Designing a minibinder against CheW

The binder covers a largely hydrophobic surface of the chemotaxis protein CheW from Bacillota, where strands run between a proline-rich loop and a helix, with charged residues along one edge. The binder itself is a 68-residue miniprotein. All structures and binding effects here come from computational prediction, so they are plausible estimates rather than measurements.

Target sequence: MAEQVVVFGVAGKSYALPIDHVREVVAWSSPTPLPGAPPLVEGVVRLRDEVIPVVDLGRRFGTGRVRPDAEARILVVEWDGQVAGLIVDEVTEVMQLAPDQVSPPAPIAVDPVERVVSGIARVGERLVLILDLHKVVHRAAEAVATASEAGGDPVA

Starting binder: GRRRPPIRFEGTPAEMERLARSFRAEYKRSPLLRALFRANGVELDDVEVVPLSERRATLDIFVRRIEQ

The two are predicted to dock like this:
């Protein structure tokens, strides 16, 4: 029937993920960068007894790093036995979306964010972009991994 | 030989042992985590819990540069 989603903001736009993918929401903390070549937009953070890779959605969407202020959050998400943190400008609400509120994304995906949207919800005059979690996380890692392979054998 | 500076966390010895165990398991099962390391030009070298005192330890995560 209706789907519950967690709504969050990045660079003035509203996004959502199905609540079943969201394990928890925690206050932003500075990621520990990985030592080595110039870092991804990501690093790792400690959450209790876990070390979790994090993706900065401001950088992922090409709008610049999420600024560390009191509203910034890390959404801890899980899918297919994997875990990651998504750094966002704010988490605004949990809402129910009826199927008739959700439309497929535009067929032409020219912006980076449009390529990872699985649906668009209209809630009054607001548009909420529903993200495909696997694409958000996988494409960022895949793109950087491809670049780092430039001088050697393909990654297995 | 001499290692590059590690990714480091601090807490009690028991906390650091649990964190080390969790990280080792996640690195094995997560293609994403391995891809992020590789994208930074590194791979996991070693994971150590280093006691500082009876109540304090660090978890040191060492990486090595991926050779061409």
């Amino acid at each position: 029937m209706a789907e519950q989603v967690v709504v969050f903001g990045v660079a003035g736009k509203s996004y959502a993920l199905p609540i079943d993918h969201v394990r928890e929401v925690v206050a932003w903390s500075s990621p520990t960068p990985l030592p080595g070549a110039p870092p991804l937009v990501e690093g790792v953070v400690r959450l209790r007894d876990e070390v979790i890779p994090v993706v900065d959605l401001g950088r992922r969407f090409g709008t610049g790093r999420v600024r560390p202020d009191a509203e910034a959050r890390i959404l801890v998400v899980e899918w297919d036995g994997q875990v990651a943190g998504l750094i966002v400008d704010e988490v605004t609400e949990v809402m129910q979306l009826a199927p008739d509120q959700v439309s497929p994304p535009a067929p032409i995906a020219v912006d980076p964010v449009e390529r990872v949207v699985s649906g668009i919800a209209r809630v009054g005059e607001r548009l909420v972009l529903i993200l495909d979690l696997h694409k958000v996380v996988h494409r960022a890692a895949e793109a950087v991994a491809t670049a780092s392979e430039a001088g050697g054998d393909p990654v297995a | 030989g001499r290692r590059r500076p590690p990714i480091r966390f601090e807490g009690t010895p028991a906390e650091m042992e649990r964190l080390a165990r969790s990280f080792r398991a996640e690195y094995k099962r997560s293609p994403l985590l391995r891809a992020l390391f590789r994208a930074n030009g590194v791979e996991l070298d070693d994971v150590e819990v280093v006691p500082l005192s009876e109540r304090r330890a660090t978890l040191d995560i060492f990486v090595r540069r991926i050779e061409q």

Each trial mutates the best binder so far, called the parent. Mutated residues belong to the binder, and the partners they touch belong to the target.

Trial 1. Problem: Phe9, on the binder's first strand, rests against target Arg46 and Val51, while Glu15 grazes Arg46 and Asp49. What do Phe9 to Trp and Glu15 to Asp do? Solution: They are predicted to diminish binding. The variant cannot be placed reliably, perhaps because tryptophan is too large for this site.

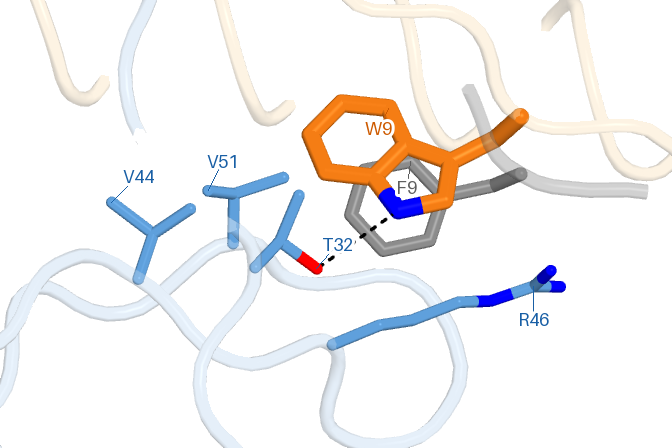
Phe9 to Trp near target Arg46 and Val51, with the old side chain gray, the new one orange and target residues blue. These views use one predicted model apiece and draw its polar contacts as dashes; a bond that most other predictions lack is treated as absent in the text.

Trial 2. Problem: In the second helix, Arg38 has no stable partner, Ala39 touches target Val144, and Asn40 meets Leu34 and shares a backbone hydrogen bond with Ala37. What about Arg38 to Ile, Ala39 to Tyr and Asn40 to Thr? Solution: The calculation disfavors them. No dependable complex emerges; tyrosine may crowd the interface, or the beta-branched residues may strain the helix.

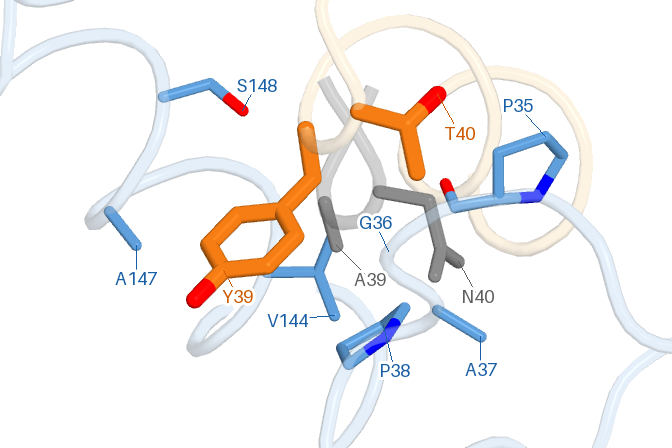
Ala39 to Tyr and Asn40 to Thr near target Ala37 and Val144.

Trial 3. Problem: Loop residue Ser30 brushes target Gln82, and Leu32 lies against Pro53, Trp79 and Val137. How do Ser30 to Phe and Leu32 to Met fare? Solution: The variant is predicted to bind worse. Its placement is uncertain, so contacts cannot explain why.

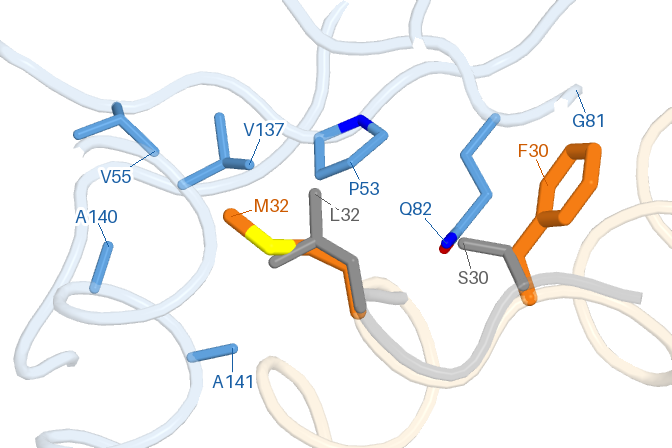
Ser30 to Phe and Leu32 to Met near target Pro53, Gln82 and Val137.

Trial 4. Problem: Ser30 only skims target Gln82, and Leu33, in the second helix, touches Pro53. What follows from Ser30 to Asn and Leu33 to Met? Solution: The pair is predicted to boost binding and is carried forward. Asn30 hydrogen bonds to the backbone of target Val83, and Met33 reaches Val44 and Ile52 as well as Pro53. Either the longer polar side chain or the flexible hydrophobic one could be responsible.

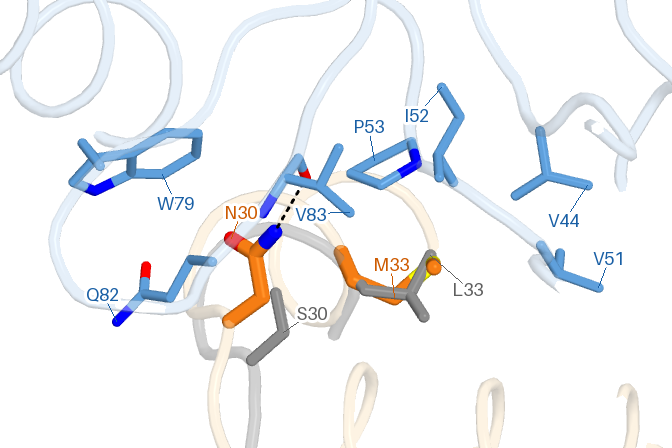
Ser30 to Asn and Leu33 to Met near target Val44, Ile52, Pro53 and Val83.

Trial 5. Problem: Phe23, in the first helix, covers target Val51, and Asn40 touches Leu34 and Ala37. What do Phe23 to Tyr and Asn40 to Asp do? Solution: They are predicted to destabilize the complex greatly. No clear binding geometry remains, possibly because a hydroxyl or a charge is costly to bury against nonpolar residues.

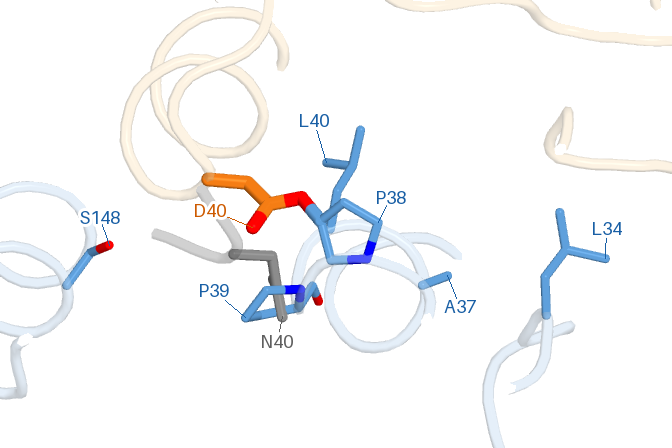
Asn40 to Asp near target Leu34 and Ala37.

Trial 6. Problem: Asn30 bonds to target Val83, Met33 spans Val44, Ile52 and Pro53, and Asn40 meets Leu34 and Ala37. What about Asn30 to Ser, Met33 to Leu and Asn40 to Ser? Solution: This design is predicted to bind worse. Ser40 keeps the same partners, but Ser30 loses the hydrogen bond and Leu33 reaches only Pro53, making the two reversions the likelier cause.

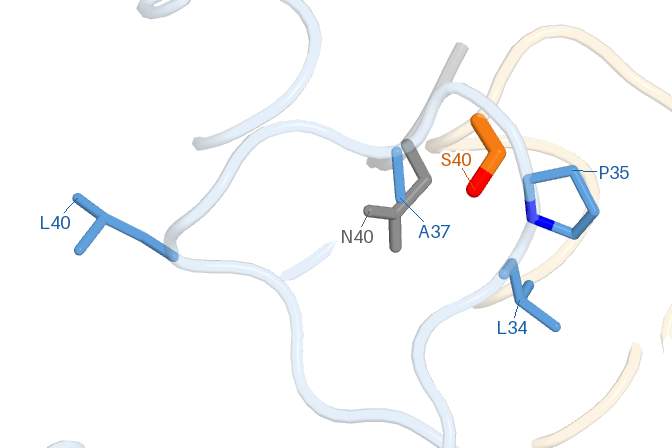
Asn40 to Ser near target Leu34 and Ala37.

Trial 7. Problem: In the first helix, Glu15 and Arg18 form salt bridges with target Arg46 and Asp49, respectively; Ile66 has no lasting contact. How do Glu15 to Pro, Arg18 to Ala and Ile66 to Gln fare? Solution: They are disfavored by the calculation. Ala18 still touches Asp49, but both salt bridges vanish, suggesting that charge pairing matters along this edge.

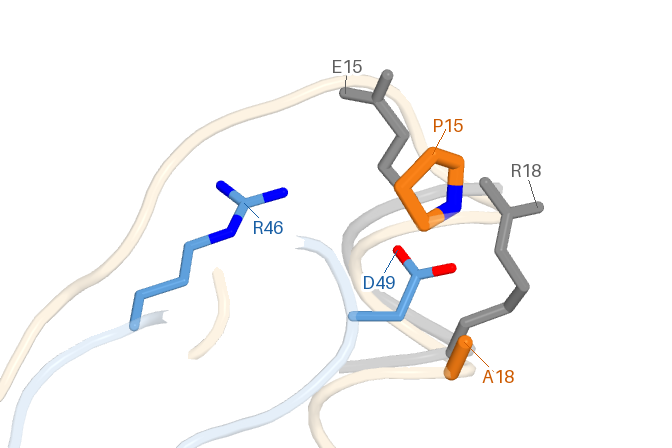
Glu15 to Pro and Arg18 to Ala near target Arg46 and Asp49.

Trial 8. Problem: Arg29 hydrogen bonds to target Gly81 and Gln82, Asn30 bonds to Val83, and Ile66 lacks a regular partner. What comes of Arg29 to Glu, Asn30 to Leu and Ile66 to Leu? Solution: Binding is predicted to diminish sharply. The complex is poorly defined; one plausible factor is that a leucine side chain cannot hydrogen bond.

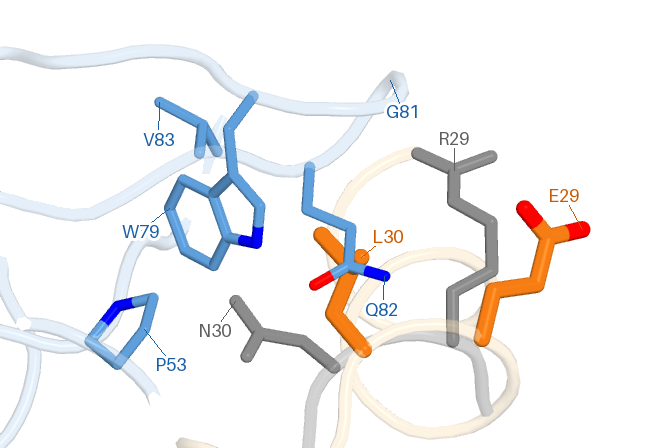
Arg29 to Glu and Asn30 to Leu, overlaid on the parent's pose near target Gly81, Gln82 and Val83.

Trial 9. Problem: Ile7, on the first strand, contacts target Leu34 and Pro35, while Ala35 faces Ala141 and Val144. What do Ile7 to Leu and Ala35 to Phe do? Solution: They are predicted to destabilize the complex. Leu7 now meets Thr32, Leu34 and Val44, and Phe35 meets Ala141 and Ala145. Binder Leu32 loses target Val55, hinting that the bulky ring displaces the second helix.

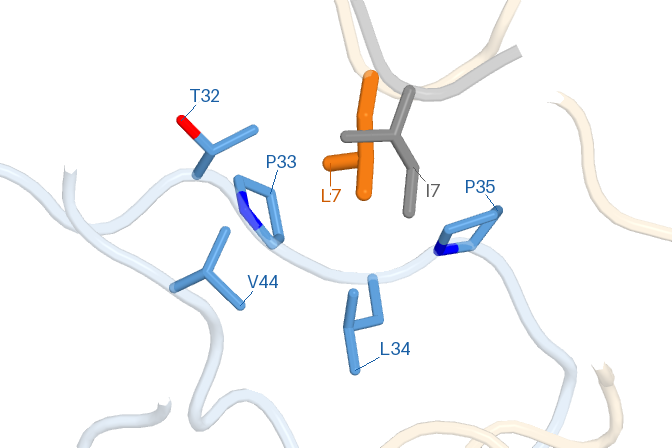
Ile7 to Leu near target Thr32, Leu34 and Val44.

Trial 10. Problem: Pro31, at the start of the second helix, grazes target Gln82 and Ala141, and Asn40 touches Leu34 and Ala37. What about Pro31 to Glu and Asn40 to Ser? Solution: The calculation favors this design, which becomes the parent. Ser40 retains its neighbors, and the Glu31 backbone hydrogen bonds to target Gln82, while binder Arg29 loses its bond there. Replacing proline frees a backbone NH, which may explain the gain.

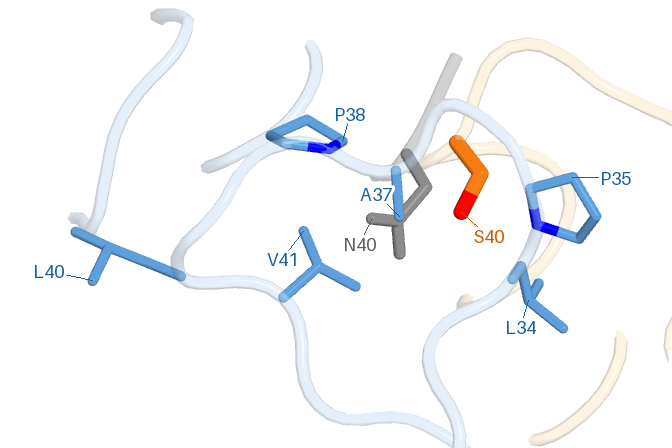
Asn40 to Ser near target Leu34, Ala37 and Val41.

Trial 11. Problem: Ser22 bonds to the backbone of target Asp49 and touches Glu50, Asn30 bonds to Val83, and Phe37 leans on Leu34. How do Ser22 to Thr, Asn30 to Lys and Phe37 to His fare? Solution: The variant is predicted to bind far worse. It finds no convincing position; lysine may be too long for the backbone bond, or histidine too polar for Leu34.

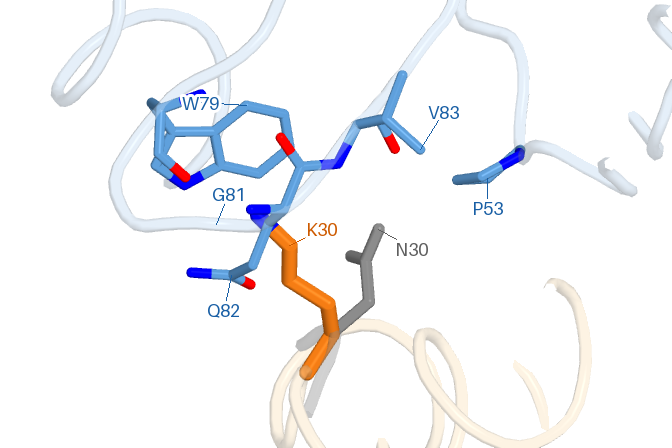
Asn30 to Lys, overlaid on the parent's pose near target Gln82 and Val83.

Trial 12. Problem: Glu26 and Asn30 both bond to the backbone of target Val83, while Ala39 touches Val144 and bonds through its backbone to Ser148. What follows from Glu26 to Gln, Asn30 to Glu and Ala39 to Gly? Solution: They are strongly disfavored by the calculation. The arrangement is unresolved, but glutamate cannot donate a hydrogen bond as asparagine can, and glycine may loosen the helix.

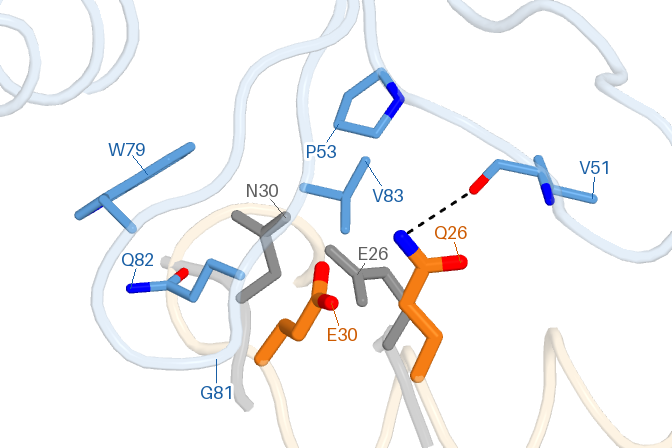
Glu26 to Gln and Asn30 to Glu near target Val51, Gln82 and Val83.

Trial 13. Problem: Phe9 lies against target Arg46 and Val51, and Phe37 against Leu34. What do Phe9 to Val and Phe37 to Ala do? Solution: They are predicted to diminish binding greatly. No trustworthy fit appears, probably because the smaller side chains leave hydrophobic surface uncovered.

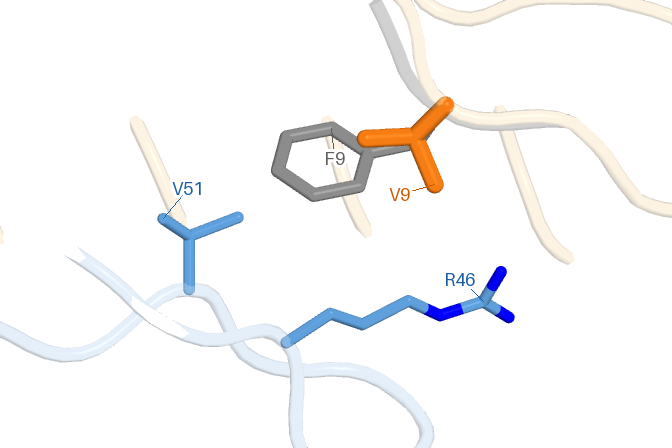
Phe9 to Val, overlaid on the parent's pose near target Arg46 and Val51.

Trial 14. Problem: Met16, in the first helix, brushes target Arg46, and Ala35 touches Ala141. What about Met16 to Phe and Ala35 to Phe? Solution: The pair is predicted to destabilize the complex severely. The rings contact those same partners, but binder Glu26 loses its bond to Val83, and binder Leu32 trades Val55 and Ala140 for Trp79. The added bulk may shift the helices.

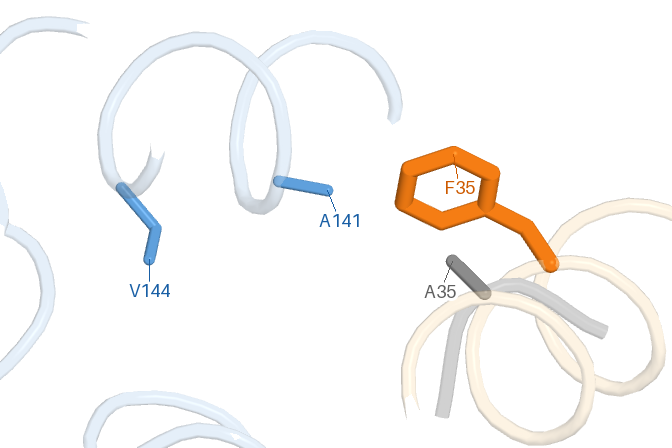
Ala35 to Phe near target Ala141 and Val144.

Trial 15. Problem: Ser22 engages target Asp49 and Glu50, Phe23 covers Val51, and Leu36 touches Leu34, Glu42 and Gly43. What comes of Ser22 to Val, Phe23 to Tyr and Leu36 to Glu? Solution: Far worse binding is predicted. The binder has no settled position; a buried negative charge near target Glu42 is one suspect.

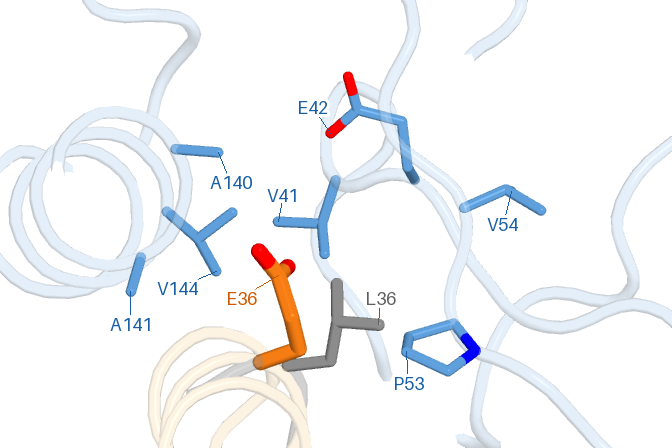
Leu36 to Glu, overlaid on the parent's pose near target Glu42 and Pro53.

Trial 16. Problem: Arg29 bonds to target Gly81, Met33 spans Val44, Ile52 and Pro53, and Ala35 meets Ala141. How do Arg29 to Gln, Met33 to Trp and Ala35 to Val fare? Solution: The calculation disfavors them. Trp33 adds Val51, but Gln29 loses its partner, Val35 makes only glancing contact, and the hydrogen bonds to target Gln82 and Val83 disappear. Larger side chains may pry this region apart.

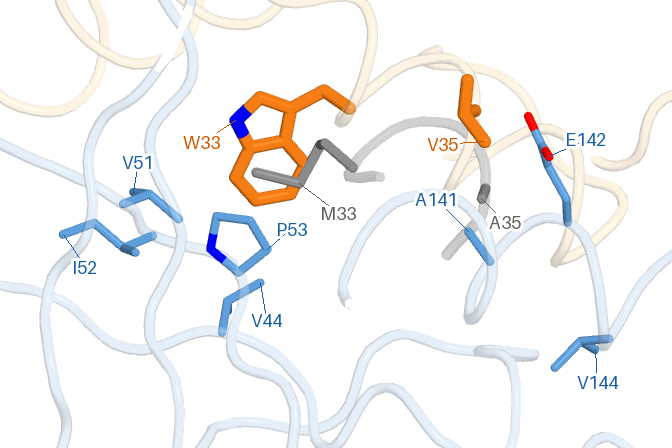
Met33 to Trp and Ala35 to Val near target Val51, Pro53 and Ala141.

Trial 17. Problem: Glu31 bonds through its backbone to target Gln82, while Tyr27 and Val50 make no consistent contact. What do Tyr27 to Ala, Glu31 to Leu and Val50 to Arg do? Solution: They are predicted to boost binding, and all are kept. Leu31 preserves the bond and adds contacts with target Val137, His138 and Ala141, although binder Ser22 and Glu26 lose their hydrogen bonds. The new hydrophobic packing is a plausible cause, but the other mutations could act through the fold.

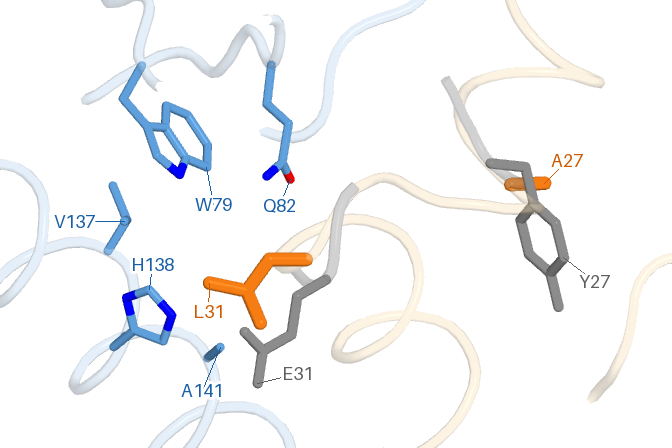
Tyr27 to Ala and Glu31 to Leu near target Gln82, Val137, His138 and Ala141.

Trial 18. Problem: Glu15 pairs with target Arg46, Ala39 touches Val41 and Val144, and Ser40 meets Ala37. What about Glu15 to Arg, Ala39 to Phe and Ser40 to Lys? Solution: The variant is predicted to bind far worse. It cannot be positioned with confidence; repulsion from Arg46 and crowding at the helix end are both possible.

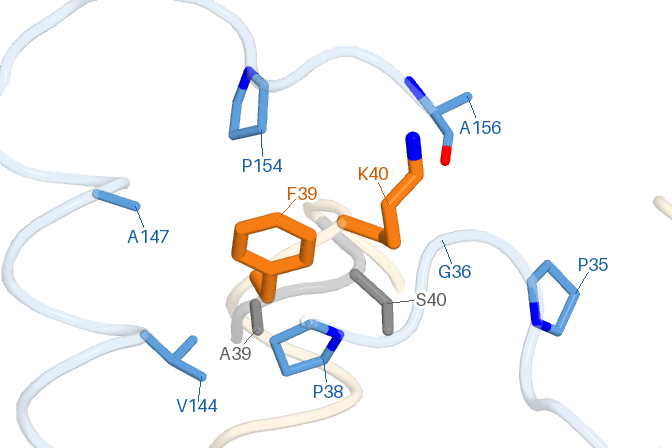
Ala39 to Phe and Ser40 to Lys near target Pro35, Pro38 and Val144.

The best design comes from trial 17 and is predicted to bind far better than the start. Overall, it carries Tyr27 to Ala, Ser30 to Asn, Pro31 to Leu, Leu33 to Met, Asn40 to Ser and Val50 to Arg.

Final binder: GRRRPPIRFEGTPAEMERLARSFRAEAKRNLLMRALFRASGVELDDVEVRPLSERRATLDIFVRRIEQ

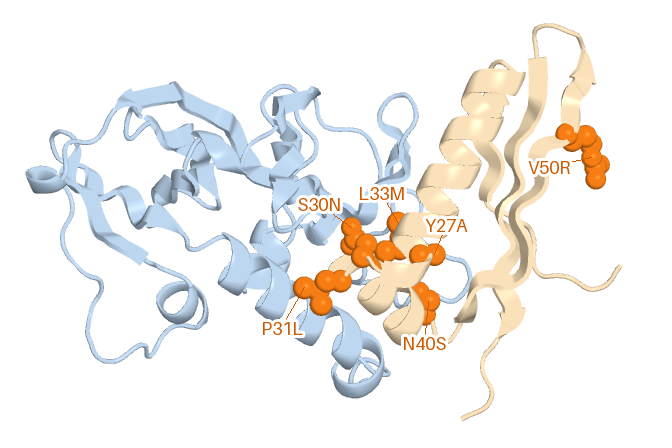
The final complex, with the target pale blue, the binder pale orange and side chains that differ from the start as orange spheres.

What does CheW want from a binder? Every trial combines mutations, so single-position preferences remain inferences. The predictions favor a hydrophobic second helix: Leu31 and Leu32 against the target helix, Met33 and Leu36 around target Pro53, and Phe37 on target Leu34. Alongside it, binder Ile7 covers the proline-rich loop, and Phe9 and Phe23 cover target Val51.

They also favor well-placed polar groups: binder Asn30 bonding to the backbone of target Val83, and binder Glu15 and Arg18 pairing with target Arg46 and Asp49. Small residues appear to suit binder positions 35, 39 and 40, with alanine at the first two. The changes to avoid, by these predictions, are bulk at those positions, resizing Phe9, replacing Asn30, breaking the salt bridges and putting charge into the hydrophobic center.